# Nanobody design against the DUF6457 domain-containing protein

The target was the DUF6457 domain-containing protein from Actinomycetes.

Target sequence: MADHDGRNCSGDKAGKPPASEAEKMRIMHLWLEAVCHELNVDPDLLNDIAQPALGLISDVAHGPSRPGAPMTALALGLATQPGEGREEIASRITRLVQLARTWEAPTP

Starting nanobody, numbered sequentially along the chain: QVQLVESVGGLVQPGDSLRLSCAASGPYDSILVMAWFRQVPGKEREFVSHIYALGSTKYADSVEGRFTISRDSAKRTVYLQMNTLAPEDTAAYYCAAVEEWRDNYRSPESYGSWGQGTLVTVSS

Co-folded model of the target and the binder:
Amino acid sequence: MADHDGRNCSGDKAGKPPASEAEKMRIMHLWLEAVCHELNVDPDLLNDIAQPALGLISDVAHGPSRPGAPMTALALGLATQPGEGREEIASRITRLVQLARTWEAPTP
Amino acid sequence: QVQLVESVGGLVQPGDSLRLSCAASGPYDSILVMAWFRQVPGKEREFVSHIYALGSTKYADSVEGRFTISRDSAKRTVYLQMNTLAPEDTAAYYCAAVEEWRDNYRSPESYGSWGQGTLVTVSS
Repeated sequence: MADHDGRNCSGDKAGKPPASEAEKMRIMHLWLEAVCHELNVDPDLLNDIAQPALGLISDVAHGPSRPGAPMTALALGLATQPGEGREEIASRITRLVQLARTWEAPTP
Repeated sequence: QVQLVESVGGLVQPGDSLRLSCAASGPYDSILVMAWFRQVPGKEREFVSHIYALGSTKYADSVEGRFTISRDSAKRTVYLQMNTLAPEDTAAYYCAAVEEWRDNYRSPESYGSWGQGTLVTVSS
């Protein structure tokens, strides 16, 4: 693990440290390969878009709607057409990020 | 640190087959992805194929249907079966491995461990 977390306040000596971010991403990779096997989906395609997709989900969760975040990911998957690859899916992610950052819930 | 050693390559004729192997030593169970790359002198390393820890595979378009990557976890070895070889396949072939998640396993920069390379020559 070469990454560091920047200037965190360290030193909660009473608790156990959380799992490292690298370990969480390693577990995610293994889990998603298993999911793709079960669903007959190309795991390399999913991995290619994982970073921007996770960024989108974070933006949605911290902006428009926390419960909307996982549903946005599902909608992204439903919108994907056969034969589309990284570029087409990344383009949709970019558009949804822009939407999430500019969207305001209508006031009643 | 994972250490990787490729088998001896070879000189073959067009249409021939050749199988490369890559033996891993060290913490093999920590490897997330293993891959084959190839390099023609004066050019950058080119993705050939990779295999995920659980067995999922991917190939460059230029080799799909002709090459097969596989692994034998008991022997800690990854293989590249190369069929229907053509002069364009002439290159140094490299085995690579990575223990950490990366967002692009087709890029040489994603891999932390590399074999020494083995020459495959297909006569023109």

All structures and binding changes described here were computed from predicted interfaces, not measured.

## 1. K58→Y

The K58→Y variant, altered in CDR2, was predicted to bind more strongly than the starting design and became the baseline. The lysine had formed a salt bridge with target D42 and rested against target D44. Tyrosine gave up the salt bridge and kept the packing. The charge pair therefore seemed dispensable, although the contacts did not explain the gain.

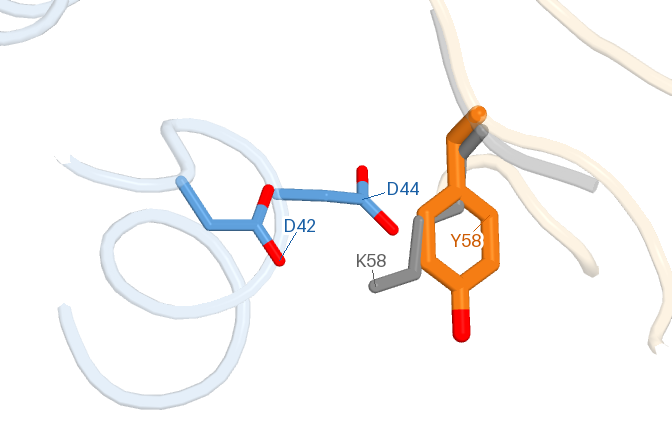
K58→Y beside target D42 and D44, with the old side chain in gray, the new one in orange and target residues in blue. These views use one predicted model apiece and draw its polar contacts as dashes; the discussion ignores those that don't recur across predictions.

## 2. W101→T + D103→S + Y105→Q

Computationally, the binder carrying W101→T + D103→S + Y105→Q in CDR3 bound far less favorably than the baseline, which was kept. W101 had lain against target M25, M28, H29 and Q51 and hydrogen-bonded to N47. Binder Y105 had engaged target H29 and N47, while binder D103 made only glancing contact. The variant could not be placed reliably. Losing both aromatic rings was a plausible cause, but the replacements were not separated here.

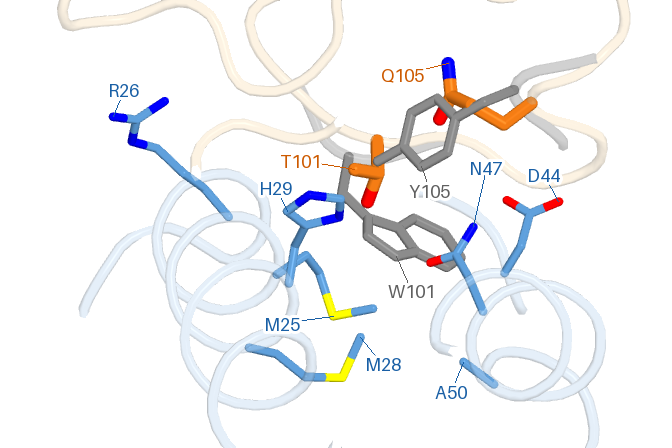
W101→T and Y105→Q, laid onto the earlier design's pose, near target M25, M28, H29 and N47.

## 3. Y105→A

Bearing Y105→A alone, the binder was predicted to bind much less strongly, and the baseline stood. This CDR3 tyrosine had hydrogen-bonded to target H29 and packed against H29 and N47. Alanine offers neither a ring nor a hydroxyl, and no dependable complex emerged. The tyrosine appeared to be an anchor against this helical part of the target.

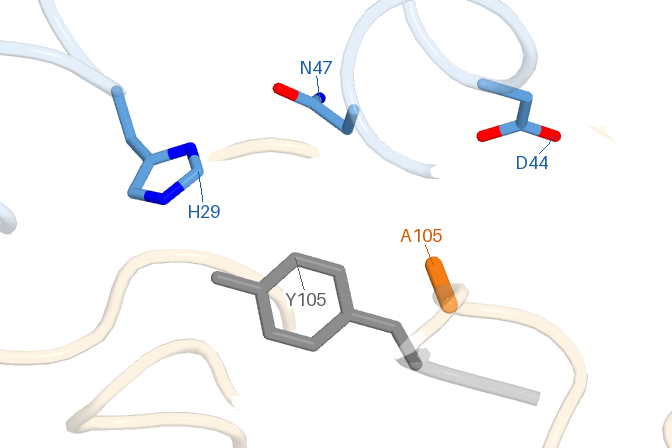
Y105→A with target H29, D44 and N47.

## 4. S56→A + R106→H

The S56→A + R106→H variant was expected to show far weaker binding than the baseline and was dropped. In CDR2, S56 had hydrogen-bonded to target E33 through both side chain and backbone. In CDR3, R106 had formed salt bridges with target D44 and D48. Alanine lacks the hydroxyl, and histidine is shorter than arginine and mostly uncharged. Either change could have mattered, and the variant's position was too uncertain to tell.

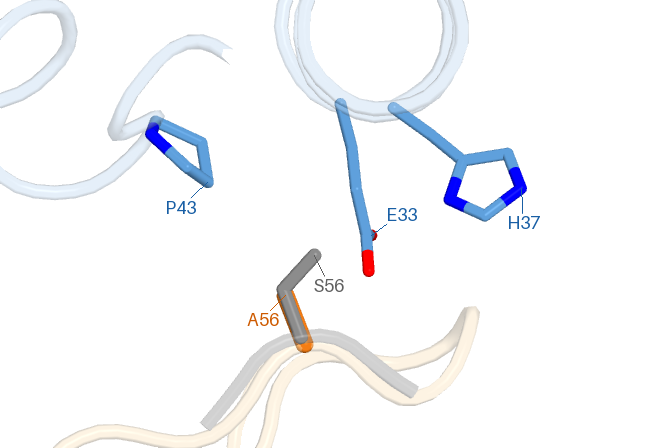
S56→A with target E33, H37 and P43.

## 5. L32→Y + S56→H

In the calculations, the binder carrying L32→Y + S56→H compared very unfavorably with the baseline, so neither replacement was kept. L32 in CDR1 had nestled against target R26, H29 and L30, and S56 in CDR2 against target E33 and P43. No clear binding mode was found. Both replacements put a ring where a smaller side chain had fitted, which suggested crowding.

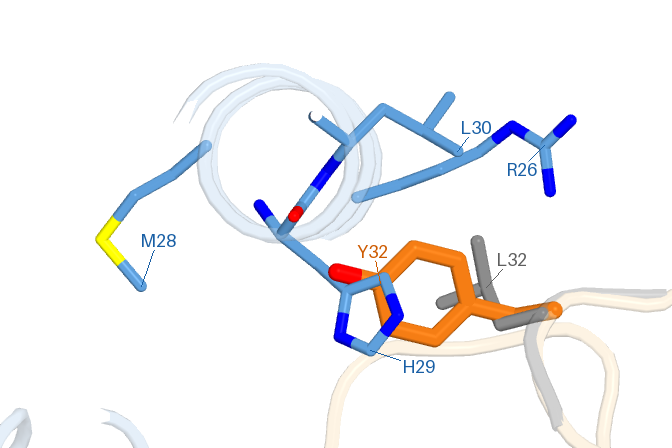
L32→Y, superposed on the earlier design's pose, near target R26, M28, H29 and L30.

## 6. A53→Q

With A53→Q in CDR2, the binder was modelled as binding much less strongly, leaving the baseline unchanged. The alanine had only grazed target L30 and E33, yet the glutamine variant had no trustworthy placement. The sparse contacts did not account for so large a loss. There may simply have been too little room for a longer side chain.

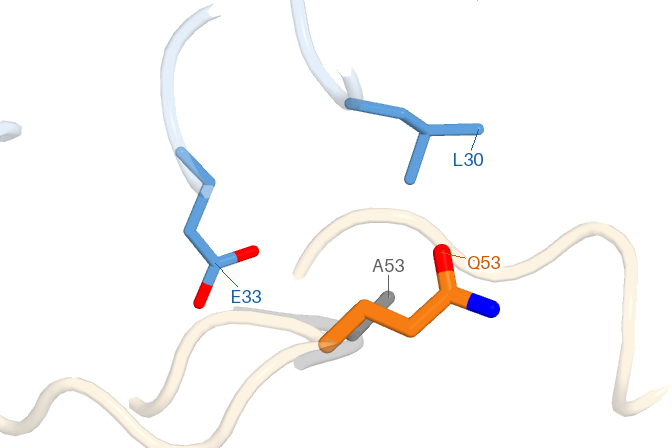
A53→Q next to target L30 and E33.

## 7. E99→D + D103→Y + N104→S

The E99→D + D103→Y + N104→S variant, altered only in CDR3, was predicted to bind far more strongly and became the baseline. Binder D103 had scarcely reached target N47, D48 and Q51. The new tyrosine packed against target Q51 and the loop residues G15 and K16, with its backbone hydrogen-bonded to that of G15 and its hydroxyl to the backbone of K16. Binder D99 gained a backbone hydrogen bond to target R26, while binder S104 stayed peripheral.

CDR2 also adjusted. Its G55 and S56 lost their hydrogen bonds to target E33, the backbone of A53 bonded there instead, and binder Y52 and L54 gained packing against target D44 and H37, respectively. Engaging the target loop and removing a negative charge near target D48 were plausible benefits, but the gain belonged to the replacements as a set.

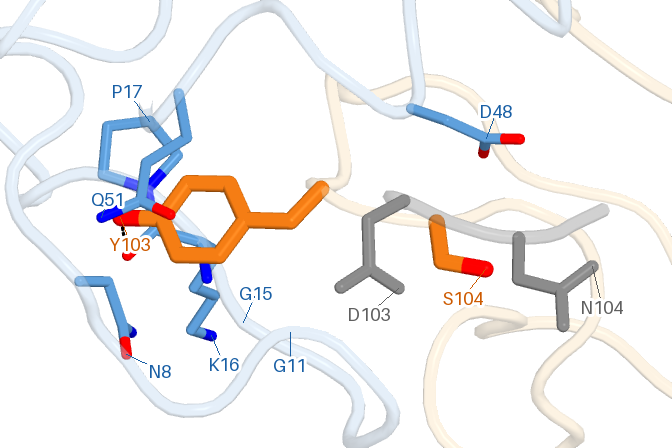
D103→Y and N104→S with target G15, K16, P17, D48 and Q51.

## 8. Y52→I + L54→S

Computationally, the binder carrying Y52→I + L54→S in CDR2 bound much less favorably than the baseline and was set aside. Y52 had contacted target H29, E33, P43 and D44 and hydrogen-bonded to D44. Binder L54 had leaned on target E33 and H37. The variant gave no reliable complex. Isoleucine cannot supply the tyrosine's reach or hydroxyl, and serine covers less surface than leucine, so both may have contributed.

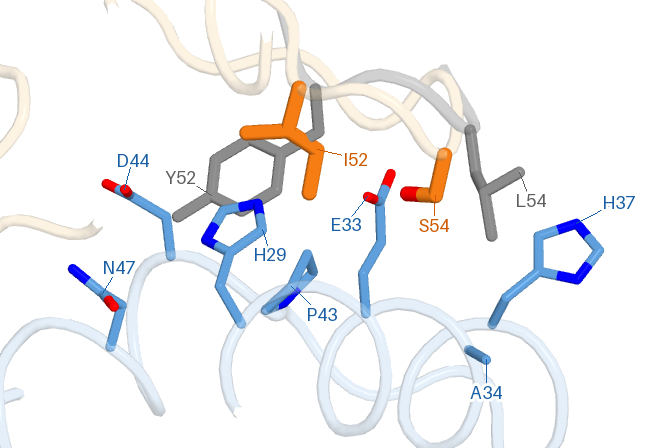
Y52→I and L54→S, laid onto the earlier design's pose, near target H29, E33, H37, P43 and D44.

## 9. Y52→R + D99→W + R106→N

Bearing Y52→R + D99→W + R106→N, the binder was predicted to bind far less strongly, and the baseline was retained. CDR2 lost the ring lying between target H29 and D44. CDR3 gained a bulky indole near target R26 and lost the charge that had paired with target D44 and D48. Any of these could have been disruptive, and the new contacts could not be established.

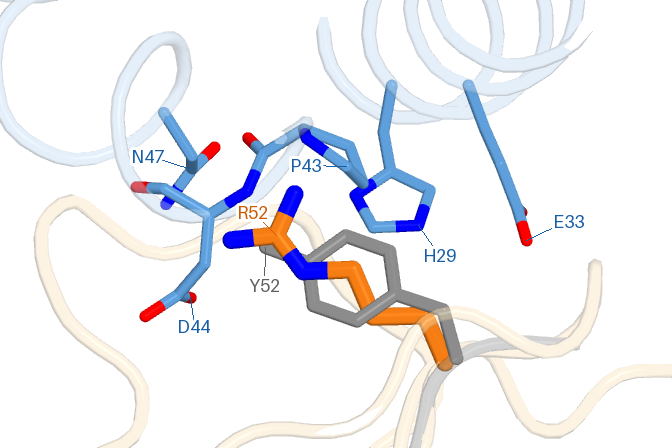
Y52→R, superposed on the earlier design's pose, among target H29, E33, P43, D44 and N47.

## 10. S30→R + Y58→K

The S30→R + Y58→K variant was expected to show stronger binding and was adopted as the baseline. In CDR1, R30 kept the serine's backbone hydrogen bond to target R26, packed against that residue despite their like charges, and added a salt bridge with target E23.

In CDR2, Y58 had by then been hydrogen-bonding to target R86. Restoring lysine exchanged that bond for the original salt bridge with target D42 and packing against D44. Since tyrosine had been preferred in round 1, the arginine may have supplied the gain, but the surrounding design had changed and R30 was not tested alone.

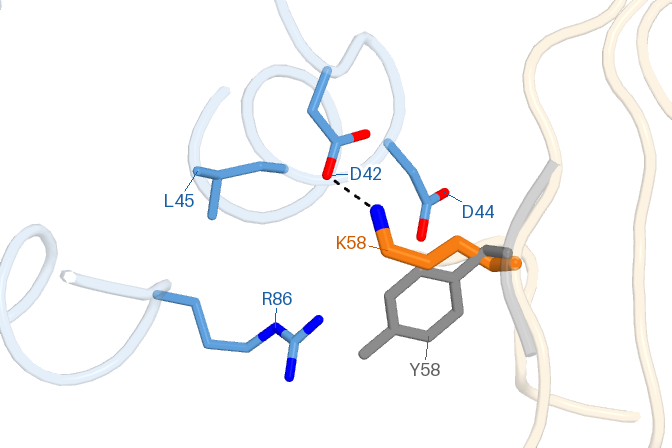
Y58→K with target D42, D44, L45 and R86.

## 11. R106→K

In the calculations, the binder carrying R106→K in CDR3 bound comparably to the baseline, so arginine stayed. Lysine preserved the salt bridges with target D44 and D48 and avoided the close approach to positively charged target R86. Binder Y103 also picked up contact with target P17. Either basic side chain seemed able to serve this acidic patch.

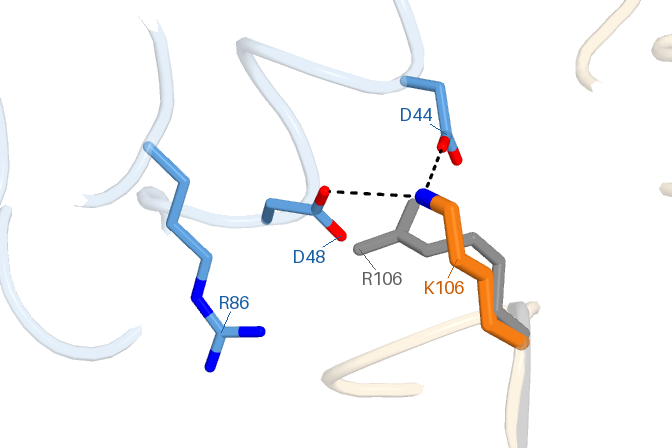
R106→K with target D44, D48 and R86.

## 12. L32→I + L54→Y

With L32→I + L54→Y, the binder was modelled as binding less strongly, and the pair was not carried forward. In CDR1, isoleucine met target R26, H29 and L30, as leucine had. In CDR2, Y54 kept its contacts with target E33 but traded H37 for L30 and A34, and binder G55 and S56 regained hydrogen bonds to target E33.

Meanwhile, binder D99 lost its backbone bond to target R26, and binder W101 lost contact with target P17. The new fit of CDR2 may have come at the expense of CDR3, though neither replacement could be singled out.

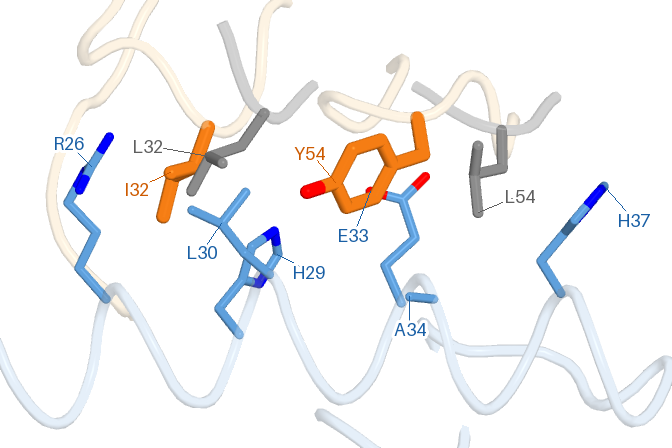
L32→I and L54→Y along target R26, H29, L30, E33, A34 and H37.

## 13. Y103→F

The Y103→F variant was predicted to bind on par with the baseline, which kept its CDR3 tyrosine. Phenylalanine retained the packing against target G15, K16 and Q51 and the backbone hydrogen bonds to G15 and N47. Only the hydroxyl's bond to the backbone of target K16 disappeared. This implied that the ring and main chain did most of the work at this position.

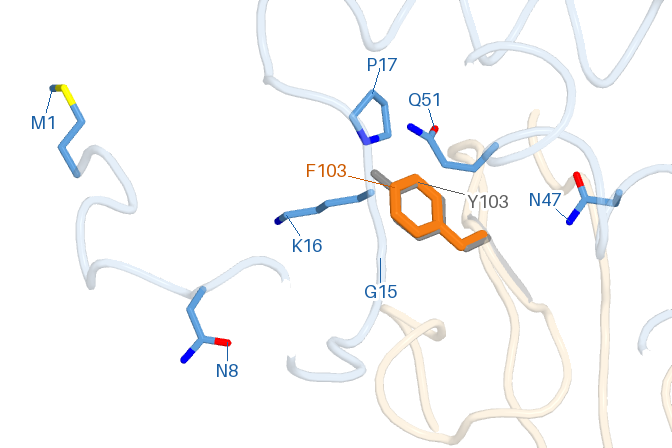
Y103→F with target G15, K16, P17, N47 and Q51.

## 14. V33→E + R102→V + Y105→N

Computationally, the binder carrying V33→E + R102→V + Y105→N bound far less favorably than the baseline and was discarded. V33 in CDR1 had only brushed target H29. In CDR3, R102 had lain against target K16 despite their shared charge, and Y105 had contacted target H29 and N47. The variant's orientation was unresolved. Losing the tyrosine was a likely cause given round 3, although the other replacements may also have hurt.

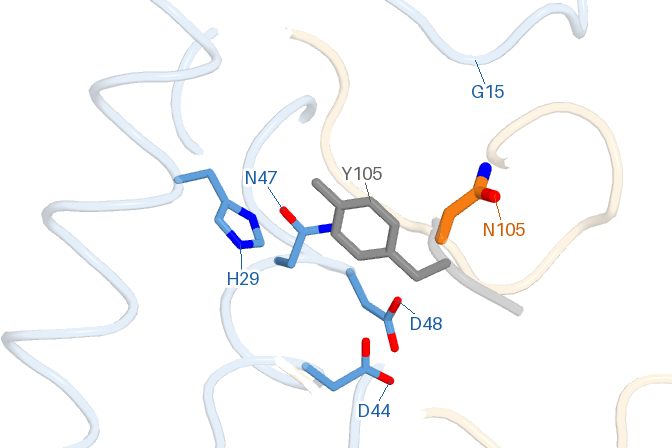
Y105→N, laid onto the earlier design's pose, near target H29, D44, N47 and D48.

## 15. L32→Y

Bearing only L32→Y in CDR1, the binder was predicted to bind much less strongly, and the baseline held. Leucine had fitted against target R26, H29 and L30, whereas tyrosine yielded no credible arrangement. The site was probably too tight for the ring. This replacement might thus have been enough to cause the loss in round 5, which left the effect of S56→H unknown.

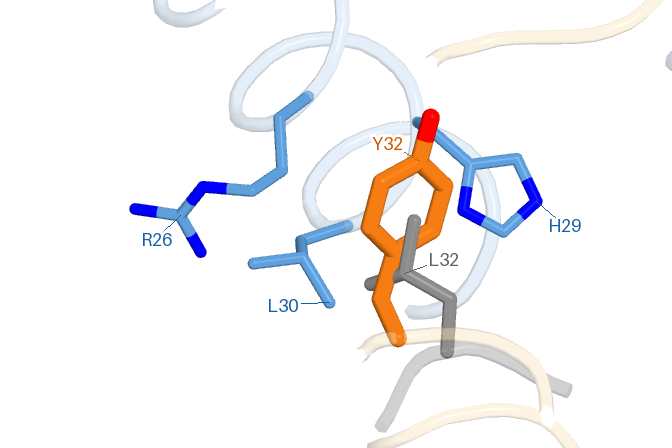
L32→Y beside target R26, H29 and L30.

## 16. K58→H

The K58→H variant was expected to bind about as strongly as the baseline, and the CDR2 lysine was retained. Histidine replaced the salt bridge to target D42 with a hydrogen bond and still rested against target D44, although binder H50 lost its own packing there. As in round 1, the position did not appear to require a positive charge.

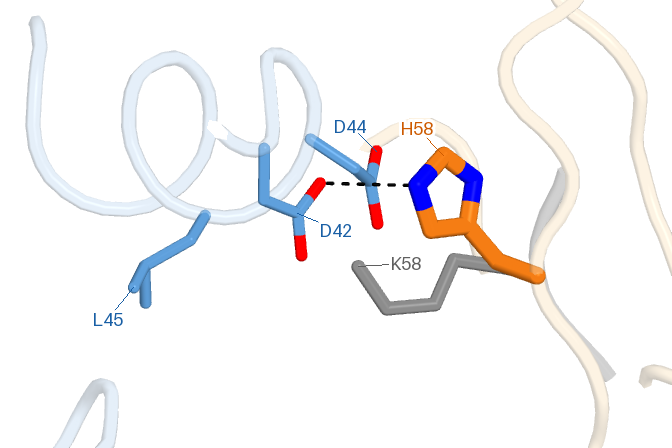
K58→H with target D42, D44 and L45.

## 17. R30→Y + L54→Y + S104→N

In the calculations, the binder carrying R30→Y + L54→Y + S104→N compared very unfavorably with the baseline and was not adopted. In CDR1, Y30 kept the backbone bond to target R26 but lost the packing there and the salt bridge with target E23. In CDR2, Y54 contacted target A34 in place of H37, and in CDR3, N104 gained a backbone bond to target D48.

The whole binder shifted. Its Y28 met target R26, its W101 left target P17 and gained H29 and A50, and its R102 parted from target K16. The lost salt bridge and reduced contact with the target loop may have outweighed the additions, but no single replacement could be blamed.

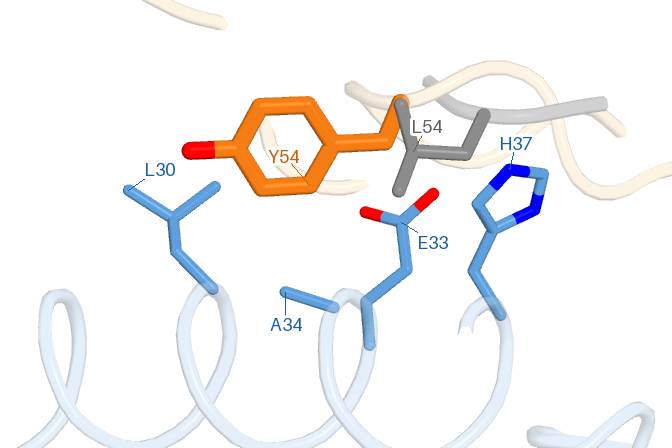
L54→Y with target L30, E33, A34 and H37.

## Final design and what the predictions favored

The best design was the baseline established in round 10, predicted to bind far more strongly than the start. It carried S30→R + E99→D + D103→Y + N104→S, with position 58 back at lysine.

Final sequence: QVQLVESVGGLVQPGDSLRLSCAASGPYDRILVMAWFRQVPGKEREFVSHIYALGSTKYADSVEGRFTISRDSAKRTVYLQMNTLAPEDTAAYYCAAVDEWRYSYRSPESYGSWGQGTLVTVSS

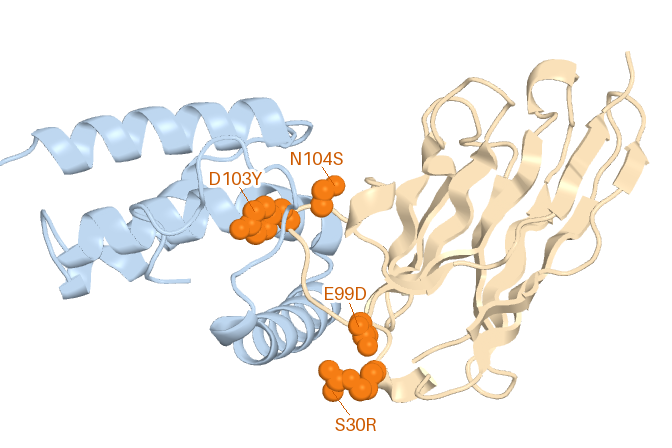
The final complex, with the target in pale blue, the binder in pale orange and side chains that differ from the start as orange spheres.

The predictions favored an aromatic core on the binder: Y105 against target H29 and N47, W101 against target P17, M25 and M28, and Y52 across target H29, E33, P43 and D44. Only Y105 was tested alone, so the case for the other two rested on contacts and combined replacements. A further ring at binder position 103, either tyrosine or phenylalanine, extended the interface to target G15 and K16.

Around this core, the preferred designs matched acidic target residues with basic side chains. Arginine or lysine at binder position 106 paired with target D44 and D48, and arginine at position 30 probably helped by reaching target E23. Binder position 58 was permissive, accepting lysine, tyrosine or histidine.

Along the target helix from R26 to H37, the predictions favored modest side chains on the binder: leucine at 32 and alanine at 53 and, on the weaker evidence of combined replacements, leucine at 54 and serine at 56. They disfavored adding bulk along that helix, most clearly tyrosine at 32 or glutamine at 53, as well as every tested variant that removed a core aromatic ring or the basic side chain at 106.